Mutational analysis of a minibinder against a phage virion morphogenesis protein

The target is a phage virion morphogenesis protein, or possibly one domain of it. The site is a largely hydrophobic surface, edged with charged residues, formed mainly by helices near the two ends of the chain.

Target sequence: MLDPNKLKADILEDMRVELSDEFDRNFERKGFFSDKWKPRAHDYPRGSLLMVTGAMRRSTQGEVSGNGVRFTSSEPYTSLHNEGGTGFKQVKAHTRRSKKGKIYTVRAHQRRFNMPQRQFIGDGPDTQRIIRTVIDDNLKQFNLSLTQLLRK

Starting binder, 92 residues: MNREEFKSIMAQLYKPSEKIQRSAEKTRDPGFRELVKELLESIDRKMQEAERMFDRGDSLMKIAEKLLDILENLIAVAEMIKREFEREEEEQ

Structures and outcomes alike are computed, so every statement about binding is a prediction from a modeled interface.

The binder meets the site with its first and third helices. The first follows the target's C-terminal helix from Arg132 to Leu150, while the third also covers target Leu7, Lys8 and Ile11. All mutations are in the binder, and each round is made from and compared with the running best, initially the starting design.

In round 1, Ser23Leu is predicted to bind worse. Both side chains rest against target Leu150, so the larger one finds no new partner. Binder Ile81 meanwhile loses Leu150, and binder Lys26 loses target Lys152. Leucine may crowd a spot that serine fits.

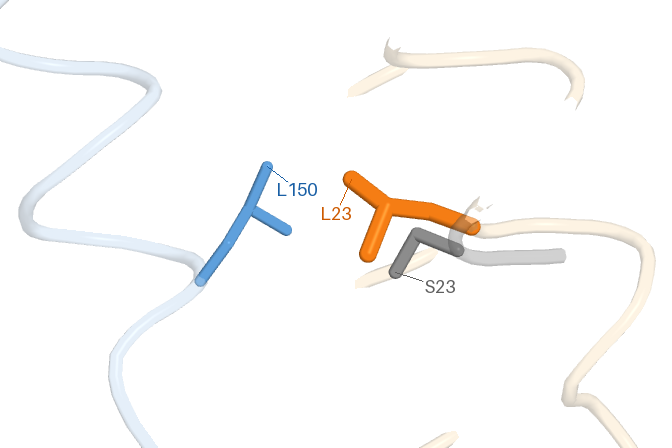
Ser23Leu beside target Leu150, with the old side chain in gray, the new one in orange and target residues in blue. In every panel, a dashed line is a polar contact in that particular model; the text goes by what most predictions agree on, which may be fewer bonds.

Round 2 introduces Ile9Lys + Ile75Glu, and predicted binding is far worse, with no reliable placement of the binder. Ile9 originally lies against target Arg132, and Ile75 among target Leu2, Pro4, Leu7 and Phe142. Like-charge repulsion at the first position and a buried carboxylate at the second are both plausible causes.

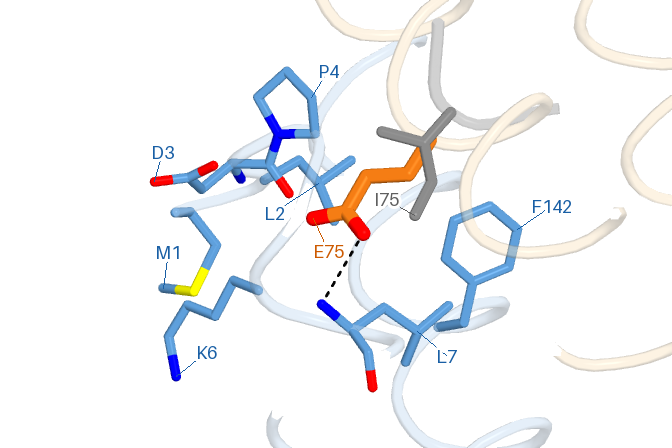
Ile75Glu with target Leu2, Pro4, Leu7 and Phe142.

Ile20Leu, in round 3, leaves predicted binding about the same. Either isomer packs against target Leu146, suggesting some tolerance of shape here, although binder Lys26 and Phe85 lose touch with target Lys152. The starting design remains the running best.

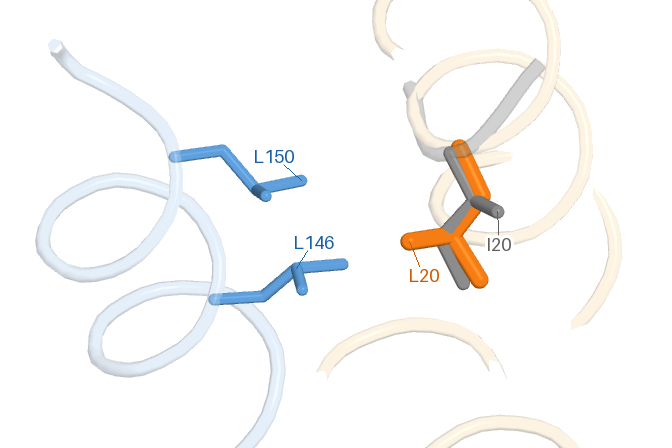
Ile20Leu near target Leu146 and Leu150.

The round 4 variant, Glu5Lys + Ile9Met + Glu72Asp + Phe85Met, is predicted to bind worse, and its position on the target is uncertain. In the running best, Glu5 and Ile9 contact target Arg132, Glu72 pairs with target Lys8, and Phe85 leans on target Lys152. Lysine would turn the salt bridge to Arg132 into a repulsion, and the shorter aspartate might not reach Lys8, but neither effect is isolated.

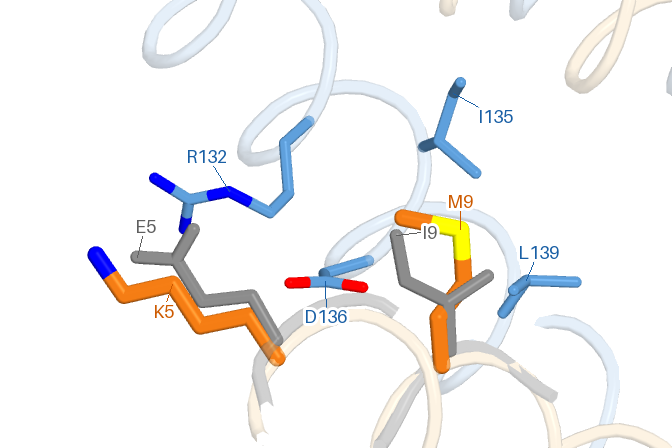
Ile9Met and Glu5Lys with target Arg132, Ile135, Asp136 and Leu139.

Round 5 combines Gln12Trp + Lys15Tyr + Pro16Ala + Glu89Trp and is predicted to bind far worse. No dependable complex emerges. Lys15 and Glu89 make little or no contact beforehand, whereas Gln12 touches target Leu139 and Pro16 sits against target Phe142 and Asn143. Added bulk at 12 or lost packing at 16 could disturb this close approach.

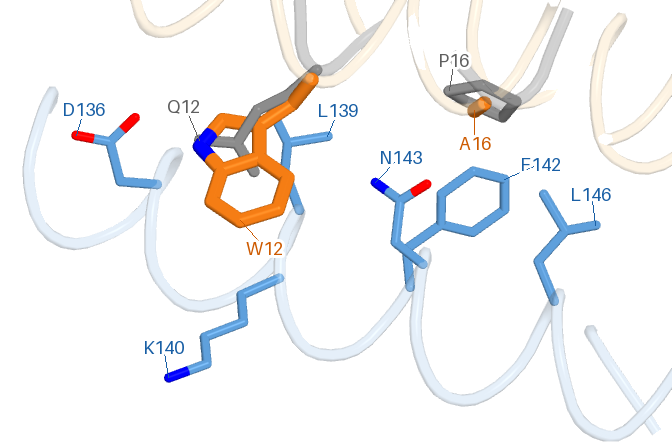
Gln12Trp and Pro16Ala with target Leu139, Phe142 and Asn143.

With Leu67Tyr in round 6, the design is predicted to bind worse and cannot be placed with confidence. Leu67 only grazes target Ile135, so its contacts do not explain the result. The larger ring may fit poorly at the interface or within the binder itself.

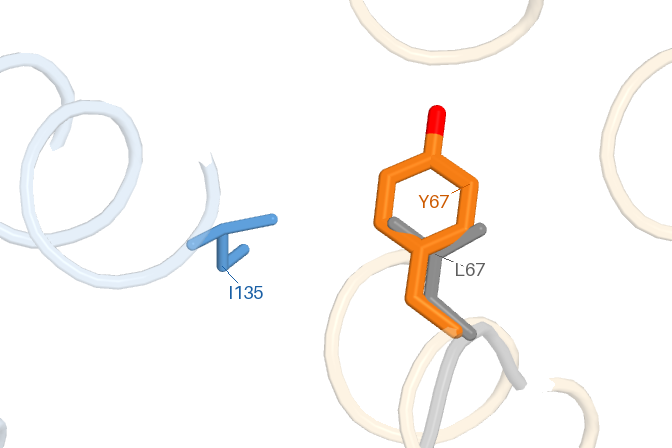
Leu67Tyr next to target Ile135.

Round 7 tests Gln12Lys, which is predicted to bind better. Lysine preserves the packing on target Leu139 and the backbone hydrogen bond to target Asn143, and adds a salt bridge to target Asp136 and packing on target Lys140. Binder Pro16 also reaches target Leu146. A flexible hydrocarbon stem with a positive tip appears well suited to a leucine lying beside an aspartate. This design becomes the running best.

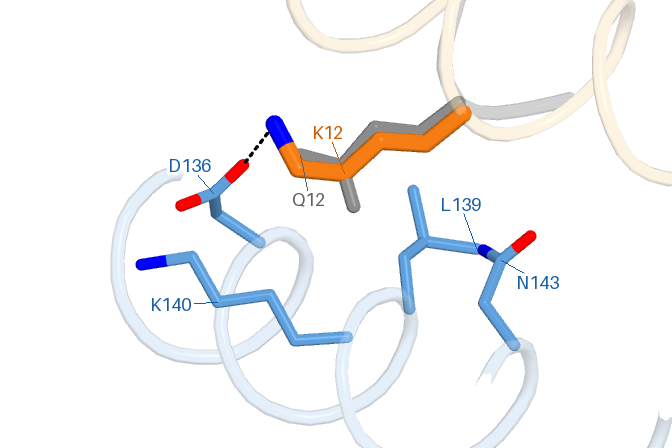
Gln12Lys among target Asp136, Leu139, Lys140 and Asn143.

For Lys12Tyr + Ala78Glu + Ile81Ser + Phe85Leu, in round 8, the prediction is far worse binding, without a trustworthy arrangement of the two chains. Tyrosine cannot form the salt bridge to target Asp136. Glu78 would bring charge near target Leu146, Leu149 and Leu150, while the smaller residues at 81 and 85 offer less surface to target Leu150 and Lys152. Any of these could contribute.

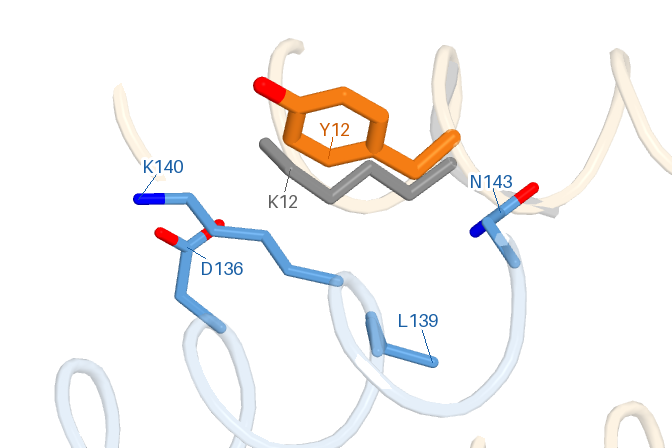
Lys12Tyr, laid onto the earlier design's pose, with target Asp136, Leu139, Lys140 and Asn143.

Glu5Gln + Leu68Ile is predicted to bind better in round 9. Gln5 still packs against target Arg132 but gives up the salt bridge, which therefore seems dispensable. Ile68 keeps target Lys8 and Ile11 and adds target Leu7. Elsewhere, binder Leu13 gains target Leu139, binder Ala64 gains target Ile135, and binder Glu65 pairs with Lys8, although binder Pro16 loses target Leu146. The helices may settle more snugly, and both mutations are carried forward.

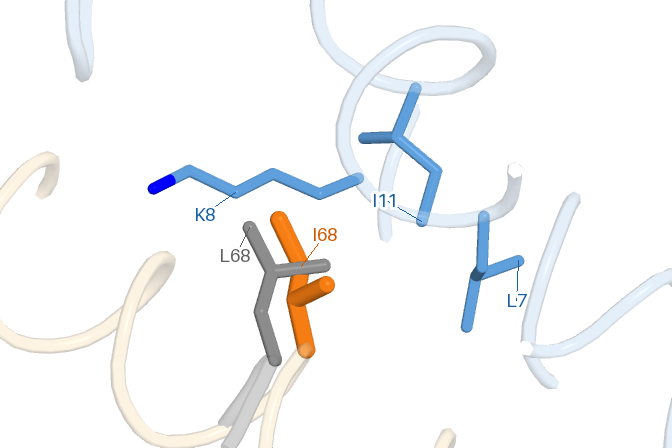
Leu68Ile with target Leu7, Lys8 and Ile11.

Round 10, Ile68Asn + Lys82Glu, gives about the same predicted binding. Asn68 leaves target Leu7 and Lys8, packs on target Ile11 and Leu12, and hydrogen-bonds to the Ile11 backbone, which may offset the lost hydrophobic surface. Glu82 touches target Leu149 as lysine does, presumably through its stem. The running best is unchanged.

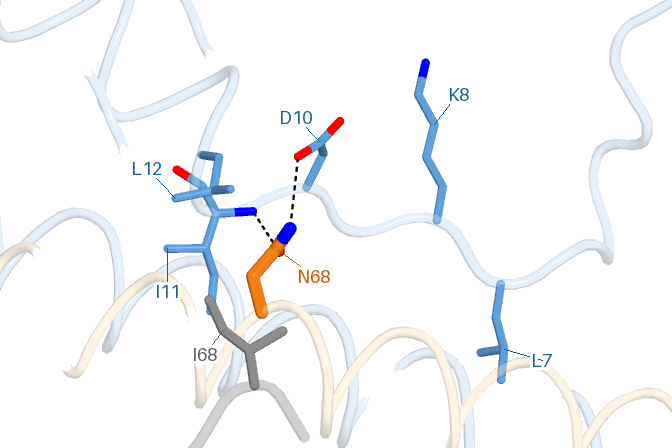
Ile68Asn with target Leu7, Lys8, Ile11 and Leu12.

In round 11, Met1Tyr + Met61Leu + Ile68Glu + Glu79Phe is predicted to bind far worse, and the model finds no convincing fit. The mutations alter the residues facing target Arg132 (position 1), Met15 and Ile131 (61), Leu7, Lys8 and Ile11 (68), and Leu149 (79). A full charge at 68 may be harder to accommodate than a neutral amide, though the other changes could equally be responsible.

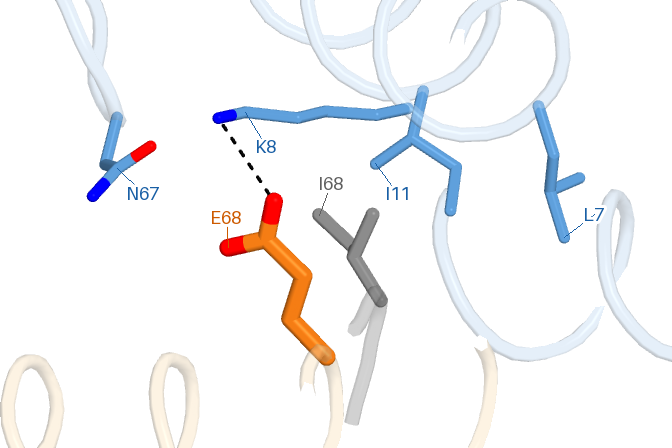
Ile68Glu with target Leu7, Lys8, Ile11 and Asn67.

Round 12 makes the single mutation Pro16Ala, and the design is predicted to bind far worse. Alanine retains target Phe142 but loses target Asn143. Further away, binder Leu60, Met61 and Ala64 lose target Arg132, Ile131 and Ile135, respectively, despite some new contacts elsewhere. Proline may both fill this spot and shape the first helix in a way that seats the whole binder. Its loss could also account for round 5.

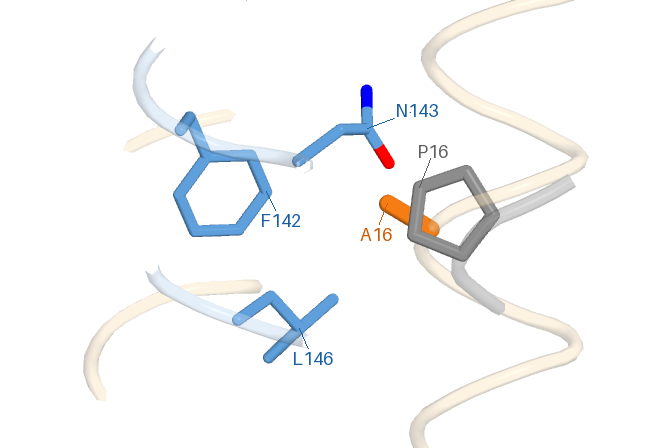
Pro16Ala facing target Phe142, Asn143 and Leu146.

Met1Phe + Ala64Gly + Leu71Ile + Leu74Phe, the round 13 variant, is predicted to bind far worse. Phe1 stays on target Arg132, Ile71 on target Leu7, Leu139 and Phe142, and Phe74 on Phe142. Gly64, however, barely reaches target Ile135, binder Ile68 and Glu72 lose Leu7, and the salt bridge from binder Glu65 to target Lys8 breaks. Glycine and the altered side-chain shapes may loosen the third helix.

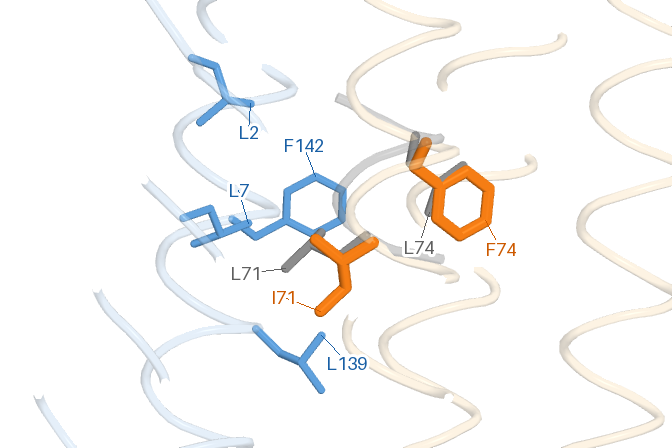
Leu71Ile and Leu74Phe with target Leu2, Leu7, Leu139 and Phe142.

Round 14 applies Leu67Glu + Leu71Ile + Glu72Val + Leu74Met, and the modeled binding is far worse. Glu67 gains a salt bridge to target Arg132, and Met74 keeps target Phe142. However, Ile71 and Val72 both lose target Leu7, and position 72 no longer hydrogen-bonds to the target Lys8 backbone. Binder Lys12 also loses its hydrogen bond to target Asn143. The new ion pair apparently cannot make up for these changes.

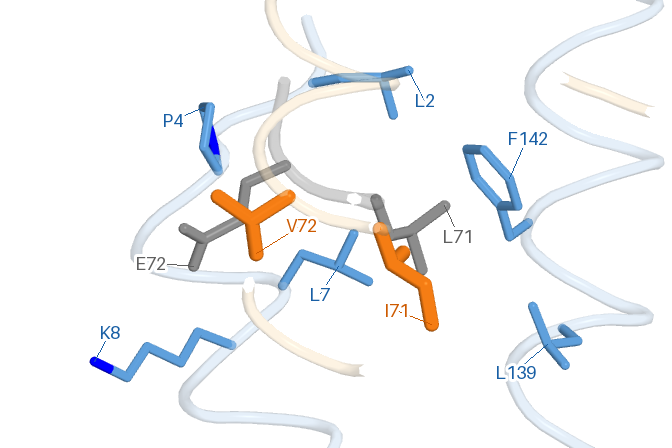
Leu71Ile and Glu72Val with target Pro4, Leu7, Lys8, Leu139 and Phe142.

The prediction for Leu60Ile + Ala64Leu + Leu74Arg + Ile81Val in round 15 is far worse binding, with the complex left unresolved. Before mutation, these positions touch target Gln128, Ile131 and Arg132 (60), Ile135 (64), Phe142 (74) and Leu150 (81). Leucine may overfill the space at 64, and arginine puts a charge into hydrophobic packing, but the effects cannot be separated.

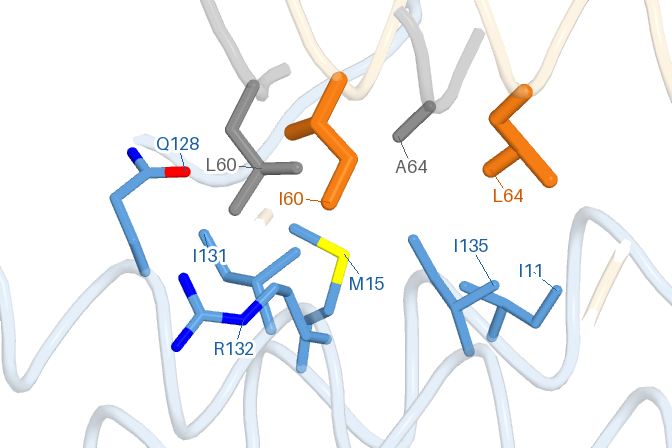
Leu60Ile and Ala64Leu with target Gln128, Ile131, Arg132 and Ile135.

In round 16, Ile68Val + Glu89Asp is predicted to bind far worse. Val68 keeps only target Lys8, losing target Leu7 and Ile11, and binder Glu65 loses its polar links to Lys8 and target Asn67. Glu89 has only a marginal contact with target Lys152 to lose, so position 68 is the likelier cause. Given the tolerance of asparagine in round 10, engaging Ile11 may matter more than hydrophobicity alone.

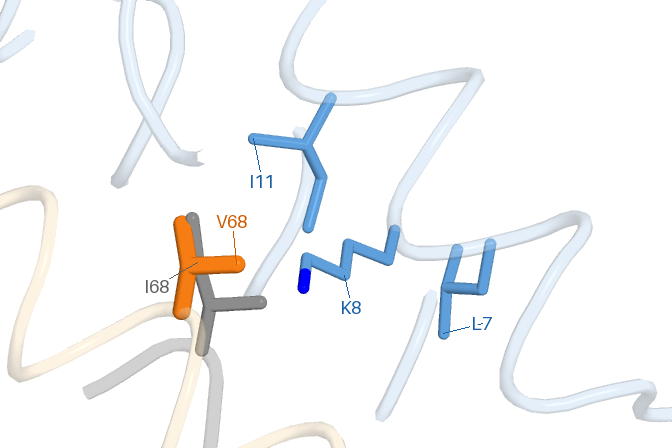
Ile68Val with target Leu7, Lys8 and Ile11.

Round 17 pairs Lys12Arg + Ile81Ala, giving far worse predicted binding. Arg12 keeps the salt bridge to target Asp136, but its charge lies close to target Lys140 and the backbone hydrogen bond to target Asn143 is gone. Ala81 scarcely reaches target Leu150. Repulsion, lost packing or both may be at work.

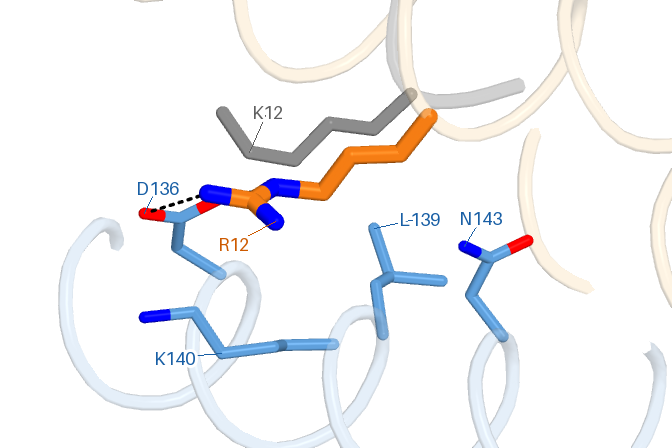
Lys12Arg among target Asp136, Leu139, Lys140 and Asn143.

Lys19Ile + Leu71Met + Glu79Asn + Lys82Arg, in round 18, is predicted to bind better. Ile19 keeps target Leu146 while giving up a hydrogen bond to target Thr147. The flexible Met71 adds target Ile11 to its contacts with target Leu7, Leu139 and Phe142. Asn79 moves from target Leu149 to target Met1 and hydrogen-bonds to the target Leu2 backbone. Arg82 packs on target Met1 and Leu149 and hydrogen-bonds to the backbone of target Leu149 and Arg151. Fuller packing and a hold on both ends of the target chain may outweigh the lost salt bridge from binder Glu65 to target Lys8. All four mutations are kept, with none individually credited.

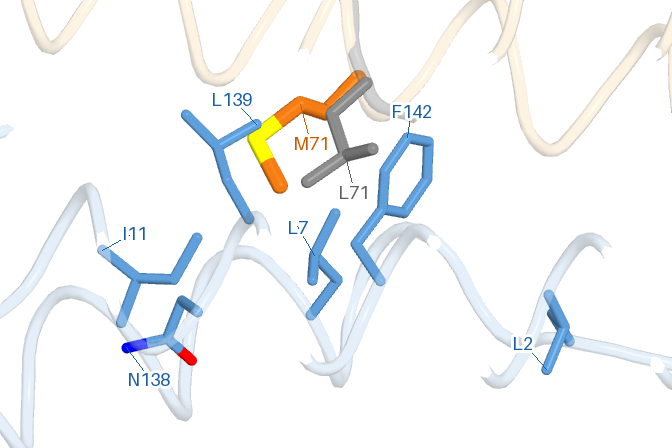
Leu71Met with target Leu7, Ile11, Leu139 and Phe142.

The round 18 design is the best overall. It carries Glu5Gln + Gln12Lys + Lys19Ile + Leu68Ile + Leu71Met + Glu79Asn + Lys82Arg, has a confidently modeled interface, and is predicted to bind far better than the start.

Final binder: MNREQFKSIMAKLYKPSEIIQRSAEKTRDPGFRELVKELLESIDRKMQEAERMFDRGDSLMKIAEKLIDIMENLIAVANMIRREFEREEEEQ

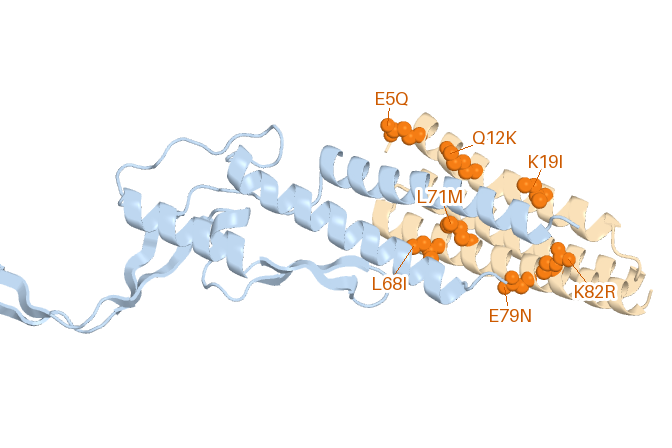
The final complex, with the target in pale blue, the binder in pale orange and side chains that differ from the start as orange spheres.

Against this target, the predictions favor closely fitted hydrophobic side chains at the center: binder Met71, Leu74 and Ile75 over the patch around target Leu7 and Phe142, Ile68 reaching target Ile11, and isoleucine or leucine at 20 and isoleucine at 81 against target Leu146 and Leu150. At the edges, they favor binder Lys12 beside target Asp136, and Asn79 and Arg82 hydrogen-bonding to backbone near the target's termini. Binder Pro16 and the small Ser23 are best retained.

Single mutations argue against alanine at 16, leucine at 23 and tyrosine at 67. With less certainty, because the evidence comes from combinations, the predictions also disfavor charges at 68, 74, 75 or 78, valine at 68, isoleucine at 71, aromatics or arginine at 12, replacing Ala64 and shrinking Ile81.